# Substitutions in a minibinder against a Copia-like N-terminal domain protein

The target is a retrotransposon Copia-like N-terminal domain-containing protein from Saliceae, and the sequence used here may be a single domain of it. The site considered combines a helical surface, bearing both hydrophobic and charged side chains, with adjoining loops and a proline-rich stretch near the N-terminus.

Target sequence: MADVPEEKSAGNASIPPQYIPVSNTKFEVEKFDGKGNFGMWKCEVMDMLVQMNLDFTLEDKPEDLDEKSWERINRLACSSIRLCLVKDQKYAFSEQNSAKELWQALEDKFMKKSIENRLYFHE

The binder is a helical miniprotein of 69 residues that initially has no reliably predicted position on the target.

Starting binder sequence: SNNDDDSEVYLLIARYKANRFIKEKDEEKREQYMENFLLAVELAKEQGQDLSEAEELLKEMIEAEKARQ

The predicted pose of the binder on its target:
């Protein structure tokens, strides 16, 4: 049931873009520090993305979505993933513009050995 | 660029999931799309979005499923 008057339907201009009353504020994933169990952290982030209905952003753009809508959805997904990183890691992964690229970059650094992953060598 | 419609993201997701449900031939994948649609609608509701389009999409999804039975 819609509990808000319809005067704000279409809502393209009047709602502050970063104000989100979504209950994701109560779902916490422990932030990844670059040294912990990446595989487990990745599973927890995937669970969060599923709960936020954002897991499909890890694949190519759907044919039924326009580019502008896709960019908005990806902005939310990337922000959500980055909030699960400690500050240093968040800044290291700030250049990716899509959740797919961000997810791949995280996997490349922490699941693959293309550049001598430091965390892997310390174990 | 910062777009004014960031608050409507869940309605965009709901539309996509509904379209996927209607086109999908695999029953298990249709169940997943319906669950995803309902979740997106619930998130849109929590943000105070107008749900009239989502309600129409749900009717279409139900009619499509009946046509398969």
């Amino acid at each position: 049931m819609a509990d808000v008057p319809e005067e704000k339907s279409a809502g393209n201009a009047s709602i502050p873009p970063q104000y989100i009353p979504v209950s994701n504020t109560k779902f916490e994933v422990e932030k990844f520090d670059g040294k912990g169990n990446f595989g487990m952290w990745k599973c927890e982030v995937m669970d969060m993305l599923v709960q936020m209905n954002l897991d499909f952003t890890l694949e190519d753009k759907p044919e039924d979505l326009d580019e502008k809508s896709w960019e908005r959805i990806n902005r939310l997904a990337c922000s959500s993933i980055r909030l699960c990183l400690v500050k240093d890691q968040k800044y290291a992964f700030s250049e990716q513009n899509s959740a797919k690229e961000l997810w791949q970059a995280l996997e490349d650094k922490f699941m693959k050995k293309s550049i001598e992953n430091r965390l892997y060598f310390h174990e | 660029s910062n777009n004014d419609d960031d608050s409507e993201v869940y309605l965009l997701i709901a539309r996509y999931k509904a379209n996927r449900f209607i086109k999908e031939k695999d029953e298990e994948k249709r169940e997943q799309y319906m669950e995803n649609f309902l979740l997106a609608v619930e998130l849109a509701k929590e943000q105070g979005q107008d749900l009239s389009e989502a309600e129409e999409l749900l009717k279409e999804m139900i009619e499509a499923e009946k046509a398969r039975q």

All structures and effects on binding described here come from computation, and none has been measured. Substitutions always refer to the binder, and each mutant is compared with the parent sequence, meaning the best design up to that point.

## Lys17Arg

Lys17Arg, in the binder's first helix, makes the modelled interaction much stronger. The lysine design has no dependable pose to compare, whereas the arginine hydrogen-bonds to target Asn53 and rests against target Phe56. Both side chains are positive, so the gain probably reflects the shape of the flat guanidinium group, which suits both hydrogen bonding and contact with an aromatic ring. This mutant becomes the parent sequence.

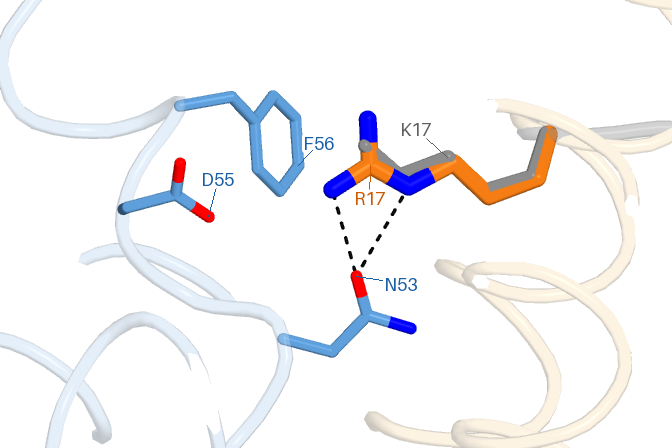
Lys17Arg near target Asn53, Asp55 and Phe56, with the old side chain in gray, the new one in orange and target residues in blue. Dashes in these pictures mark polar contacts in a single prediction; the text goes by what most predictions agree on, which may be fewer bonds.

## Arg20Trp/Leu38Gln/Glu55Ala/Ile62Val

With Arg20Trp/Leu38Gln/Glu55Ala/Ile62Val, spread over all three helices, the modelled interaction becomes much weaker. In the parent sequence, binder Arg20 forms a salt bridge with target Asp64, and binder Leu38 lies against target Ile15, Tyr19 and Pro21. Binder Glu55 meets target Gly11, while binder Ile62 grazes target Ser14. The mutant cannot be placed reliably and is discarded. Losing a charge pair or making a hydrophobic contact polar could contribute, but the effects cannot be separated.

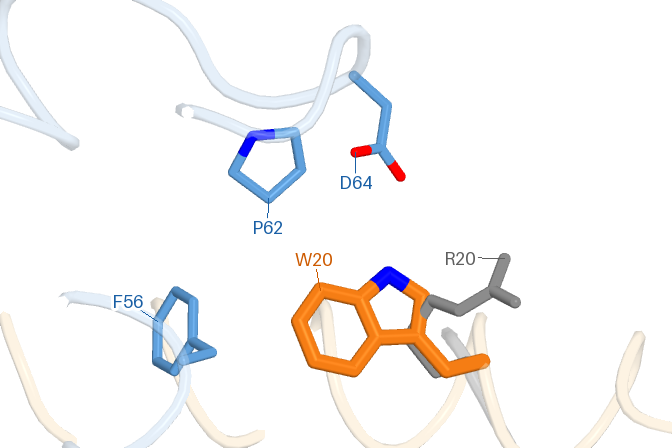
Arg20Trp with target Phe56, Pro62 and Asp64.

## Asp5Glu/Tyr10Phe

Asp5Glu/Tyr10Phe, both in helix 1, strengthens the modelled interaction. Binder Asp5 hydrogen-bonds through its backbone to target Arg72, whereas the longer glutamate forms a salt bridge with target Arg75. At binder position 10, phenylalanine keeps the tyrosine's contact with target Leu76 and adds target Met52. A ring without a hydroxyl plausibly suits this nonpolar patch, although either substitution could account for the gain. Both are carried forward.

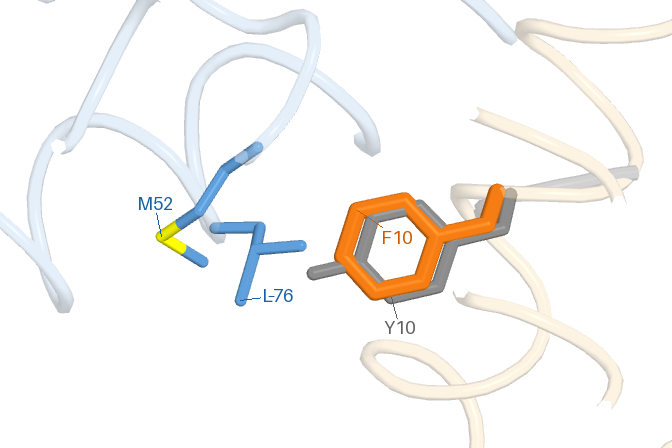
Tyr10Phe beside target Met52 and Leu76.

## Leu12Phe

The helix 1 substitution Leu12Phe weakens the modelled interaction sharply. The leucine fits against target Ser69 and Arg72, but with phenylalanine the binder has no well-defined position. A likely explanation is that the larger, rigid ring does not fit so close to the target helix. Leucine is retained.

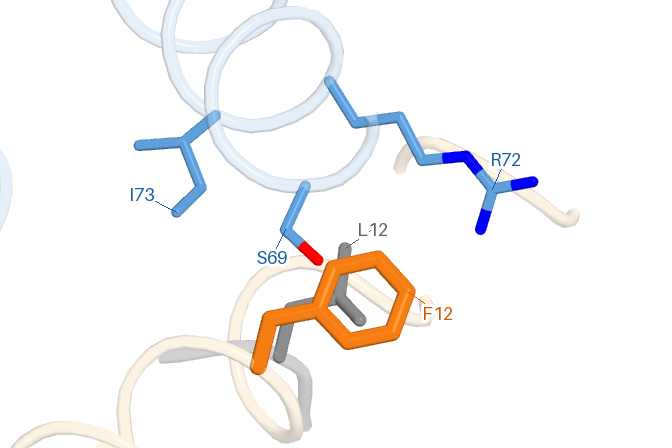
Leu12Phe next to target Ser69, Arg72 and Ile73.

## Asn36Gln/Glu46Gln

Asn36Gln/Glu46Gln, in helix 2, leaves the modelled interaction essentially unchanged. Binder residue 36 hydrogen-bonds to target Asn53 through its backbone in both designs, so side-chain length may matter little there. Binder Glu46 has no persistent partner, and the glutamine gains a hydrogen bond to target Asn24 without evident net benefit. The parent sequence stays as it is.

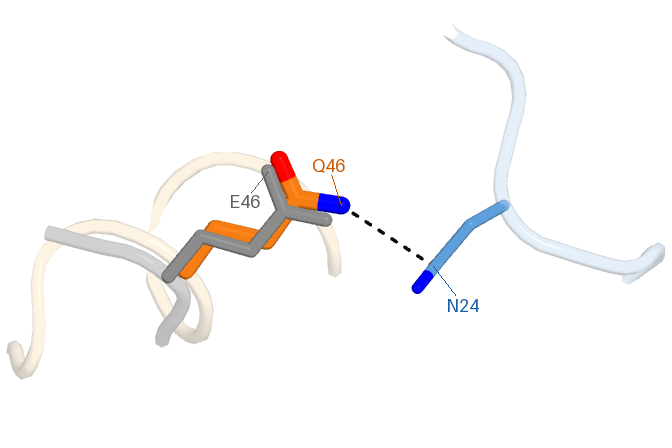
Glu46Gln and target Asn24.

## Ile13Met/Tyr16Arg/Leu43Ile/Ile62Val

The mutant Ile13Met/Tyr16Arg/Leu43Ile/Ile62Val has a far weaker modelled interaction. In helix 1 of the parent sequence, Ile13 sits against target Asn53, Phe56 and Ile73, and Tyr16 against target Phe56, Pro62 and Leu65. In the other binder helices, Leu43 touches target Met52 and Ile62 touches target Pro16. Reshaping these largely hydrophobic contacts while introducing a charge may be why no convincing pose remains, though no single substitution can be blamed. None is kept.

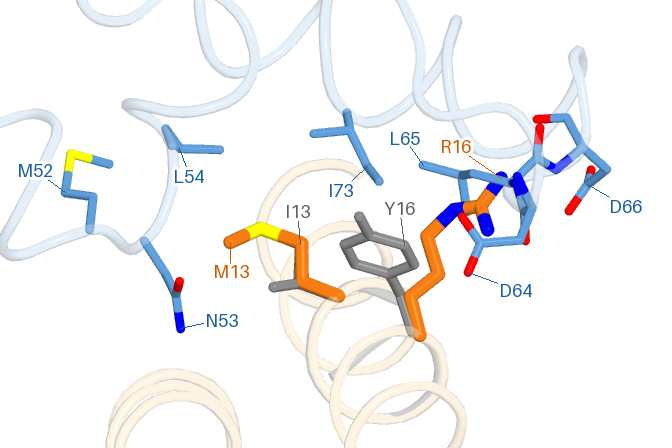
Tyr16Arg and Ile13Met with target residues including Asn53, Asp64, Leu65 and Ile73.

## Tyr16Leu/Glu42Ser

Pairing Tyr16Leu in helix 1 with Glu42Ser in helix 2 makes the modelled interaction much weaker. The leucine still reaches target Phe56 but loses the tyrosine's contacts with target Pro62 and Leu65. The serine touches target Pro21, where the glutamate has no stable contact, and binder Leu58 and Ile62 pick up target Ile15 and Tyr19, respectively. These additions apparently fail to offset the reduced packing at binder position 16, and the mutant is set aside.

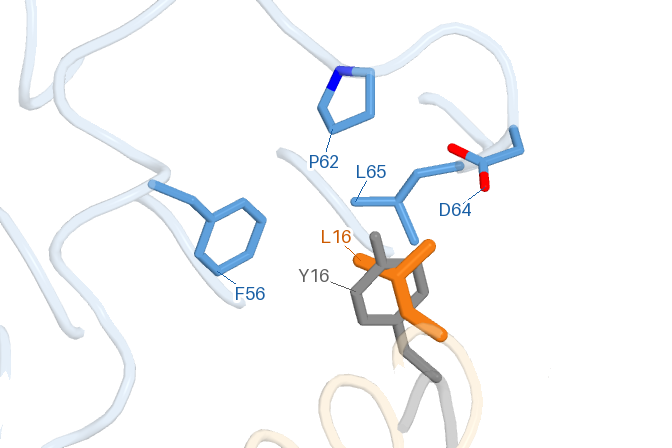
Tyr16Leu with target Phe56, Pro62, Asp64 and Leu65.

## Phe10Leu/Leu12Val/Arg17Ile/Leu43Thr

A large weakening of the modelled interaction follows Phe10Leu/Leu12Val/Arg17Ile/Leu43Thr, in helices 1 and 2. The substitutions shrink binder Phe10, which covers target Met52 and Leu76, and binder Leu12, which meets target Ser69 and Arg72. They also remove the arginine that bonds to target Asn53 and put a polar threonine in place of a leucine touching target Met52. Three of the new residues are β-branched, which helices generally disfavor. Any of these changes might explain why the pose becomes uncertain, and all are dropped.

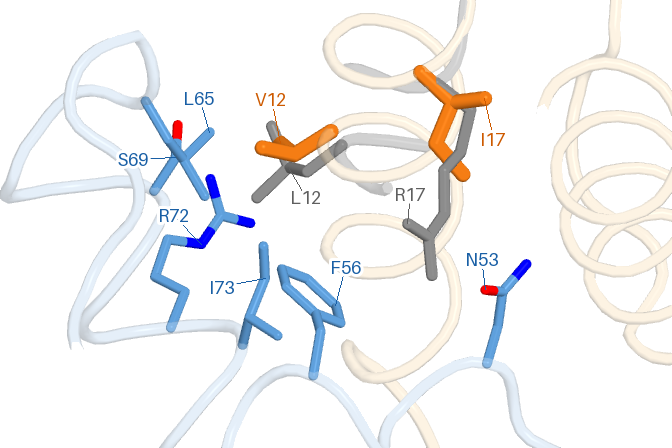
Leu12Val and Arg17Ile with target residues including Asn53, Phe56, Ser69 and Arg72.

## Val9Ile/Arg20Gln/Phe21His/Glu42Gly

After Val9Ile/Arg20Gln/Phe21His/Glu42Gly, the modelled interaction is about as strong as before, although the pose shifts. In binder helix 1, Ile9 keeps the valine's contacts with target Ile73 and Leu76 but loses target Arg72. Binder Gln20 gives up the salt bridge to target Asp64, and binder His21 lacks the phenylalanine's contact with target Tyr19. In binder helix 2, Gly42 only brushes target Pro21. The lost contacts seem dispensable here, unless the shift compensates for them. The mutant is not adopted.

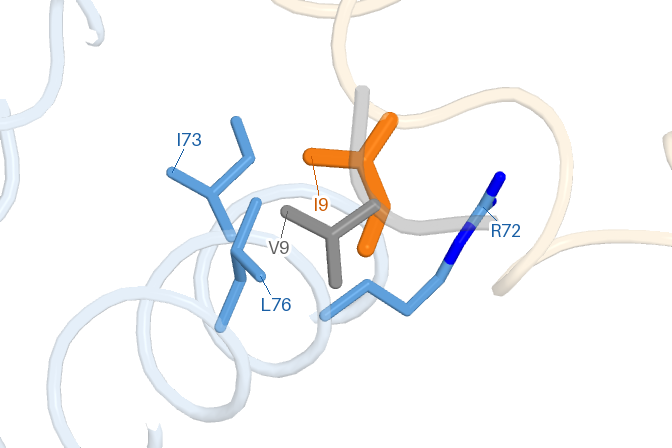
Val9Ile near target Arg72, Ile73 and Leu76.

## Tyr16Leu

On its own, Tyr16Leu greatly weakens the modelled interaction. Leucine again keeps target Phe56 while losing target Pro62 and Leu65, and binder Leu12, a helical turn away, loses target Arg72. This substitution is therefore enough to cause a large loss in this parent sequence, probably because leucine cannot span the surface that the aromatic ring covers. Tyrosine stays.

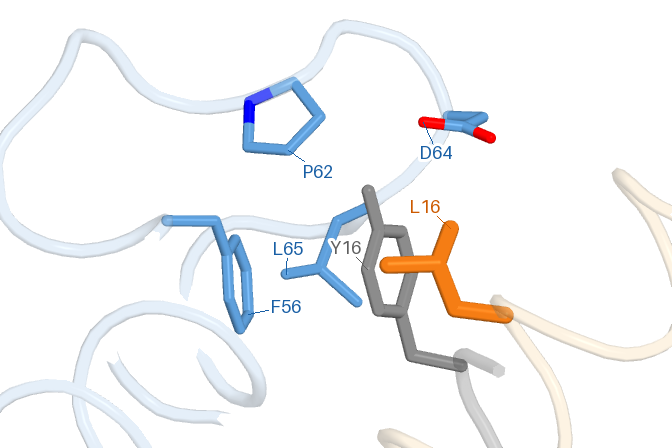
The single substitution Tyr16Leu among target Phe56, Pro62, Asp64 and Leu65.

## Ser1Met/Asp6Lys/Asn36Gln/Leu58Tyr

With Ser1Met/Asp6Lys/Asn36Gln/Leu58Tyr, the modelled interaction gets stronger. At the binder's N-terminus, methionine lies against target Arg75 and Leu76, where serine makes no lasting contact. Binder Lys6 also reaches target Leu76, replacing an aspartate that only skims target Arg75, and binder Gln36 preserves the backbone bond to target Asn53. In binder helix 3, Leu58 touches target Ala10 and Ala13, whereas the tyrosine extends along target Ala13, Ser14, Ile15 and Pro16.

The pose also moves, bringing binder Phe37 and Val41 onto target Ile15 and binder Glu42 onto target Gln18. Broader coverage of both the target helix and its N-terminal stretch may explain the gain, but no substitution is isolated. All four enter the parent sequence.

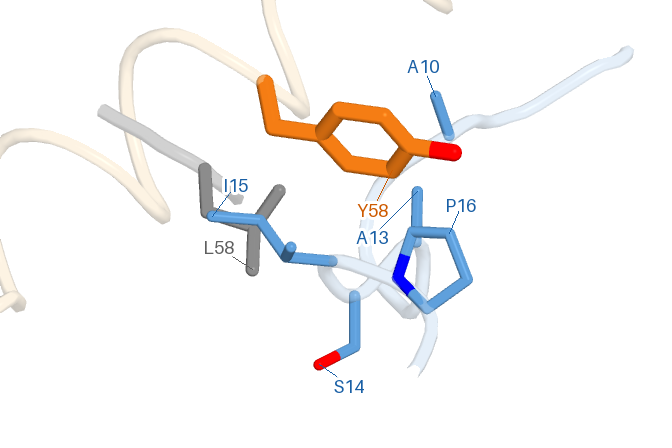
Leu58Tyr alongside target Ala10, Ala13, Ser14, Ile15 and Pro16.

## Gln49Gly

Gln49Gly, in the loop between helices 2 and 3, gives a stronger modelled interaction. Neither residue has a persistent contact with the target. Elsewhere, binder Glu5 loses its salt bridge to target Arg75 and binder Lys6 leaves target Leu76, so the contacts do not explain the result. Glycine may ease the turn between the helices, and it is carried forward.

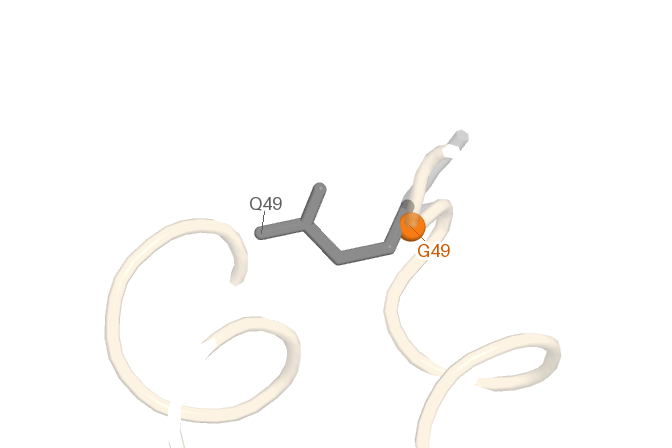
Gln49Gly, with no target residue close enough to be drawn.

## Tyr16Leu/Glu24Ser

Tyr16Leu/Glu24Ser makes no appreciable difference to the modelled interaction. Leucine once more keeps target Phe56 and loses target Pro62 and Leu65, but now also touches target Asp64. Binder loop residue 24 has no steady partner in either form. Binder Lys6 regains target Leu76, while binder Lys23 loses a salt bridge to target Asp64 and binder Glu55 a hydrogen bond to target Ser14.

The cost of Tyr16Leu thus appears to depend on context. The broader interface may now rely less on the ring, although an effect of Glu24Ser cannot be excluded. The parent sequence is retained.

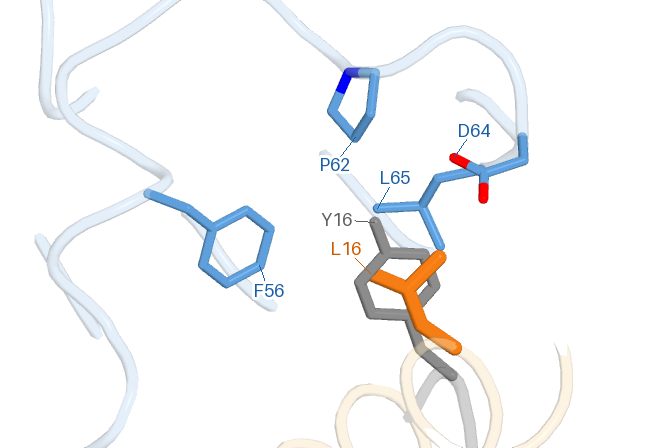
Tyr16Leu beside target Phe56, Pro62, Asp64 and Leu65.

## Glu42Ser

With Glu42Ser alone, the modelled interaction holds steady. This helix 2 position trades the glutamate's contacts with target Gln18 and Val22 for a contact with target Pro21, and binder Glu55 loses its hydrogen bond to target Ser14. Neither length nor negative charge seems necessary at binder position 42. The substitution is not taken up.

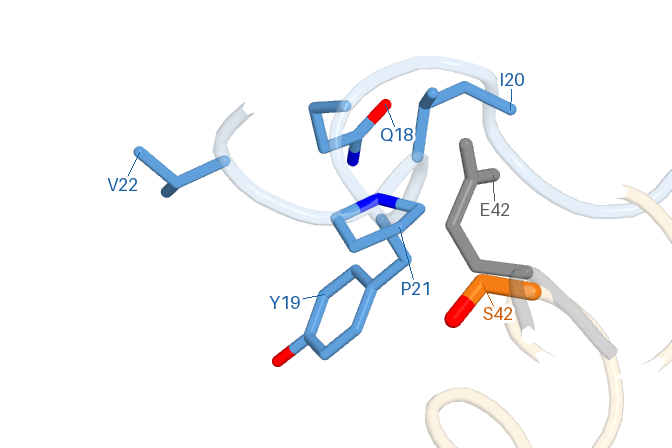
Glu42Ser along the target segment from Gln18 to Val22.

## Ile22Ala/Glu35Arg

Ile22Ala/Glu35Arg, in helices 1 and 2, leaves the modelled interaction at roughly the same strength. Neither position engages the target consistently before or after, which may explain the tolerance of a smaller side chain and a reversed charge. Binder Glu55 loses its hydrogen bonds to target Ser14 and the backbone of target Ile15, and binder Tyr58 loses target Ala13, at no clear cost. Neither substitution is kept.

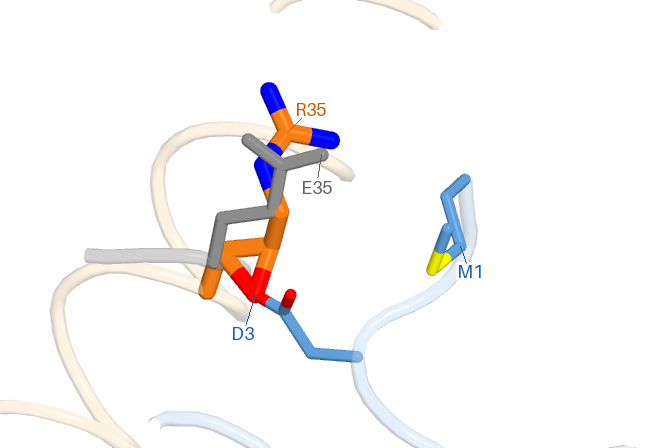
Glu35Arg with target Met1 and Asp3.

## Ala40Asn

The helix 2 mutant Ala40Asn shows about the same modelled interaction as the parent sequence. Alanine only just reaches target Asn53, whereas asparagine hydrogen-bonds to it and to the backbone of target Met52. Binder Gln36 also gains packing against target Asn53. However, binder Arg17 loses its hydrogen bond to that residue, and binder Ile13 exchanges target Asn53 and Phe56 for target Leu54. The new contacts appear to displace existing ones with little net effect, and alanine remains.

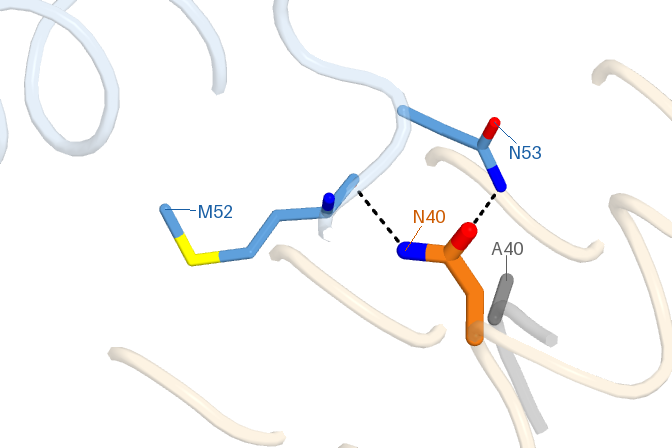
Ala40Asn next to target Met52 and Asn53.

## The resulting design and what the target favors

The best design overall is the Gln49Gly mutant, whose modelled interaction is far stronger than that of the starting binder and whose interface is predicted with confidence. It carries Ser1Met/Asp5Glu/Asp6Lys/Tyr10Phe/Lys17Arg/Asn36Gln/Gln49Gly/Leu58Tyr.

Final binder sequence: MNNDEKSEVFLLIARYRANRFIKEKDEEKREQYMEQFLLAVELAKEQGGDLSEAEELYKEMIEAEKARQ

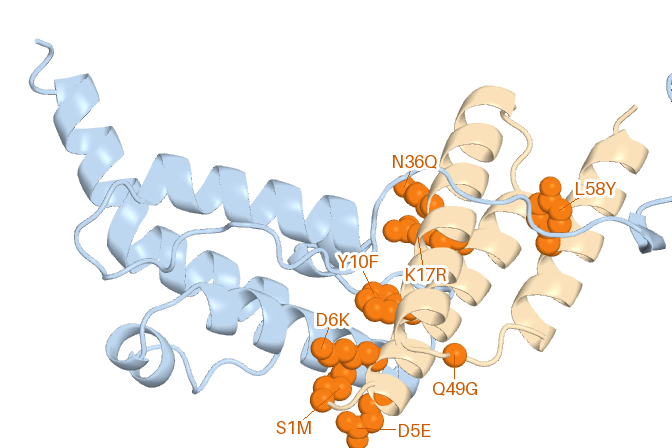
The final complex, with the target in pale blue, the binder in pale orange and side chains that differ from the start as orange spheres.

The predictions favor a hydrophobic face on binder helix 1, made of Val9, Phe10, Leu12, Ile13 and Tyr16, over target Met52, Phe56, Leu65, Ile73 and Leu76, with binder Met1 and Leu43 extending the coverage. Arginine at binder position 17, facing target Asn53, is the clearest single preference. Salt bridges border this face, from binder Glu8 to target Arg72 and from binder Arg20 and Lys23 to target Asp64, though those to Asp64 appear individually dispensable.

Along the target's N-terminal stretch, the favored design presents nonpolar or aromatic side chains at binder positions 37, 41, 58 and 62, whose separate contributions are untested. Glycine is preferred to glutamine at binder loop position 49, while binder positions 22, 35 and 42 appear permissive.

The predictions disfavor phenylalanine at binder position 12 and combinations that shrink or add charge to the hydrophobic face. Tyrosine is the safer choice at binder position 16, where leucine is at best neutral. Extra hydrogen bonds around target Asn53 offer little predicted benefit when they displace contacts already there.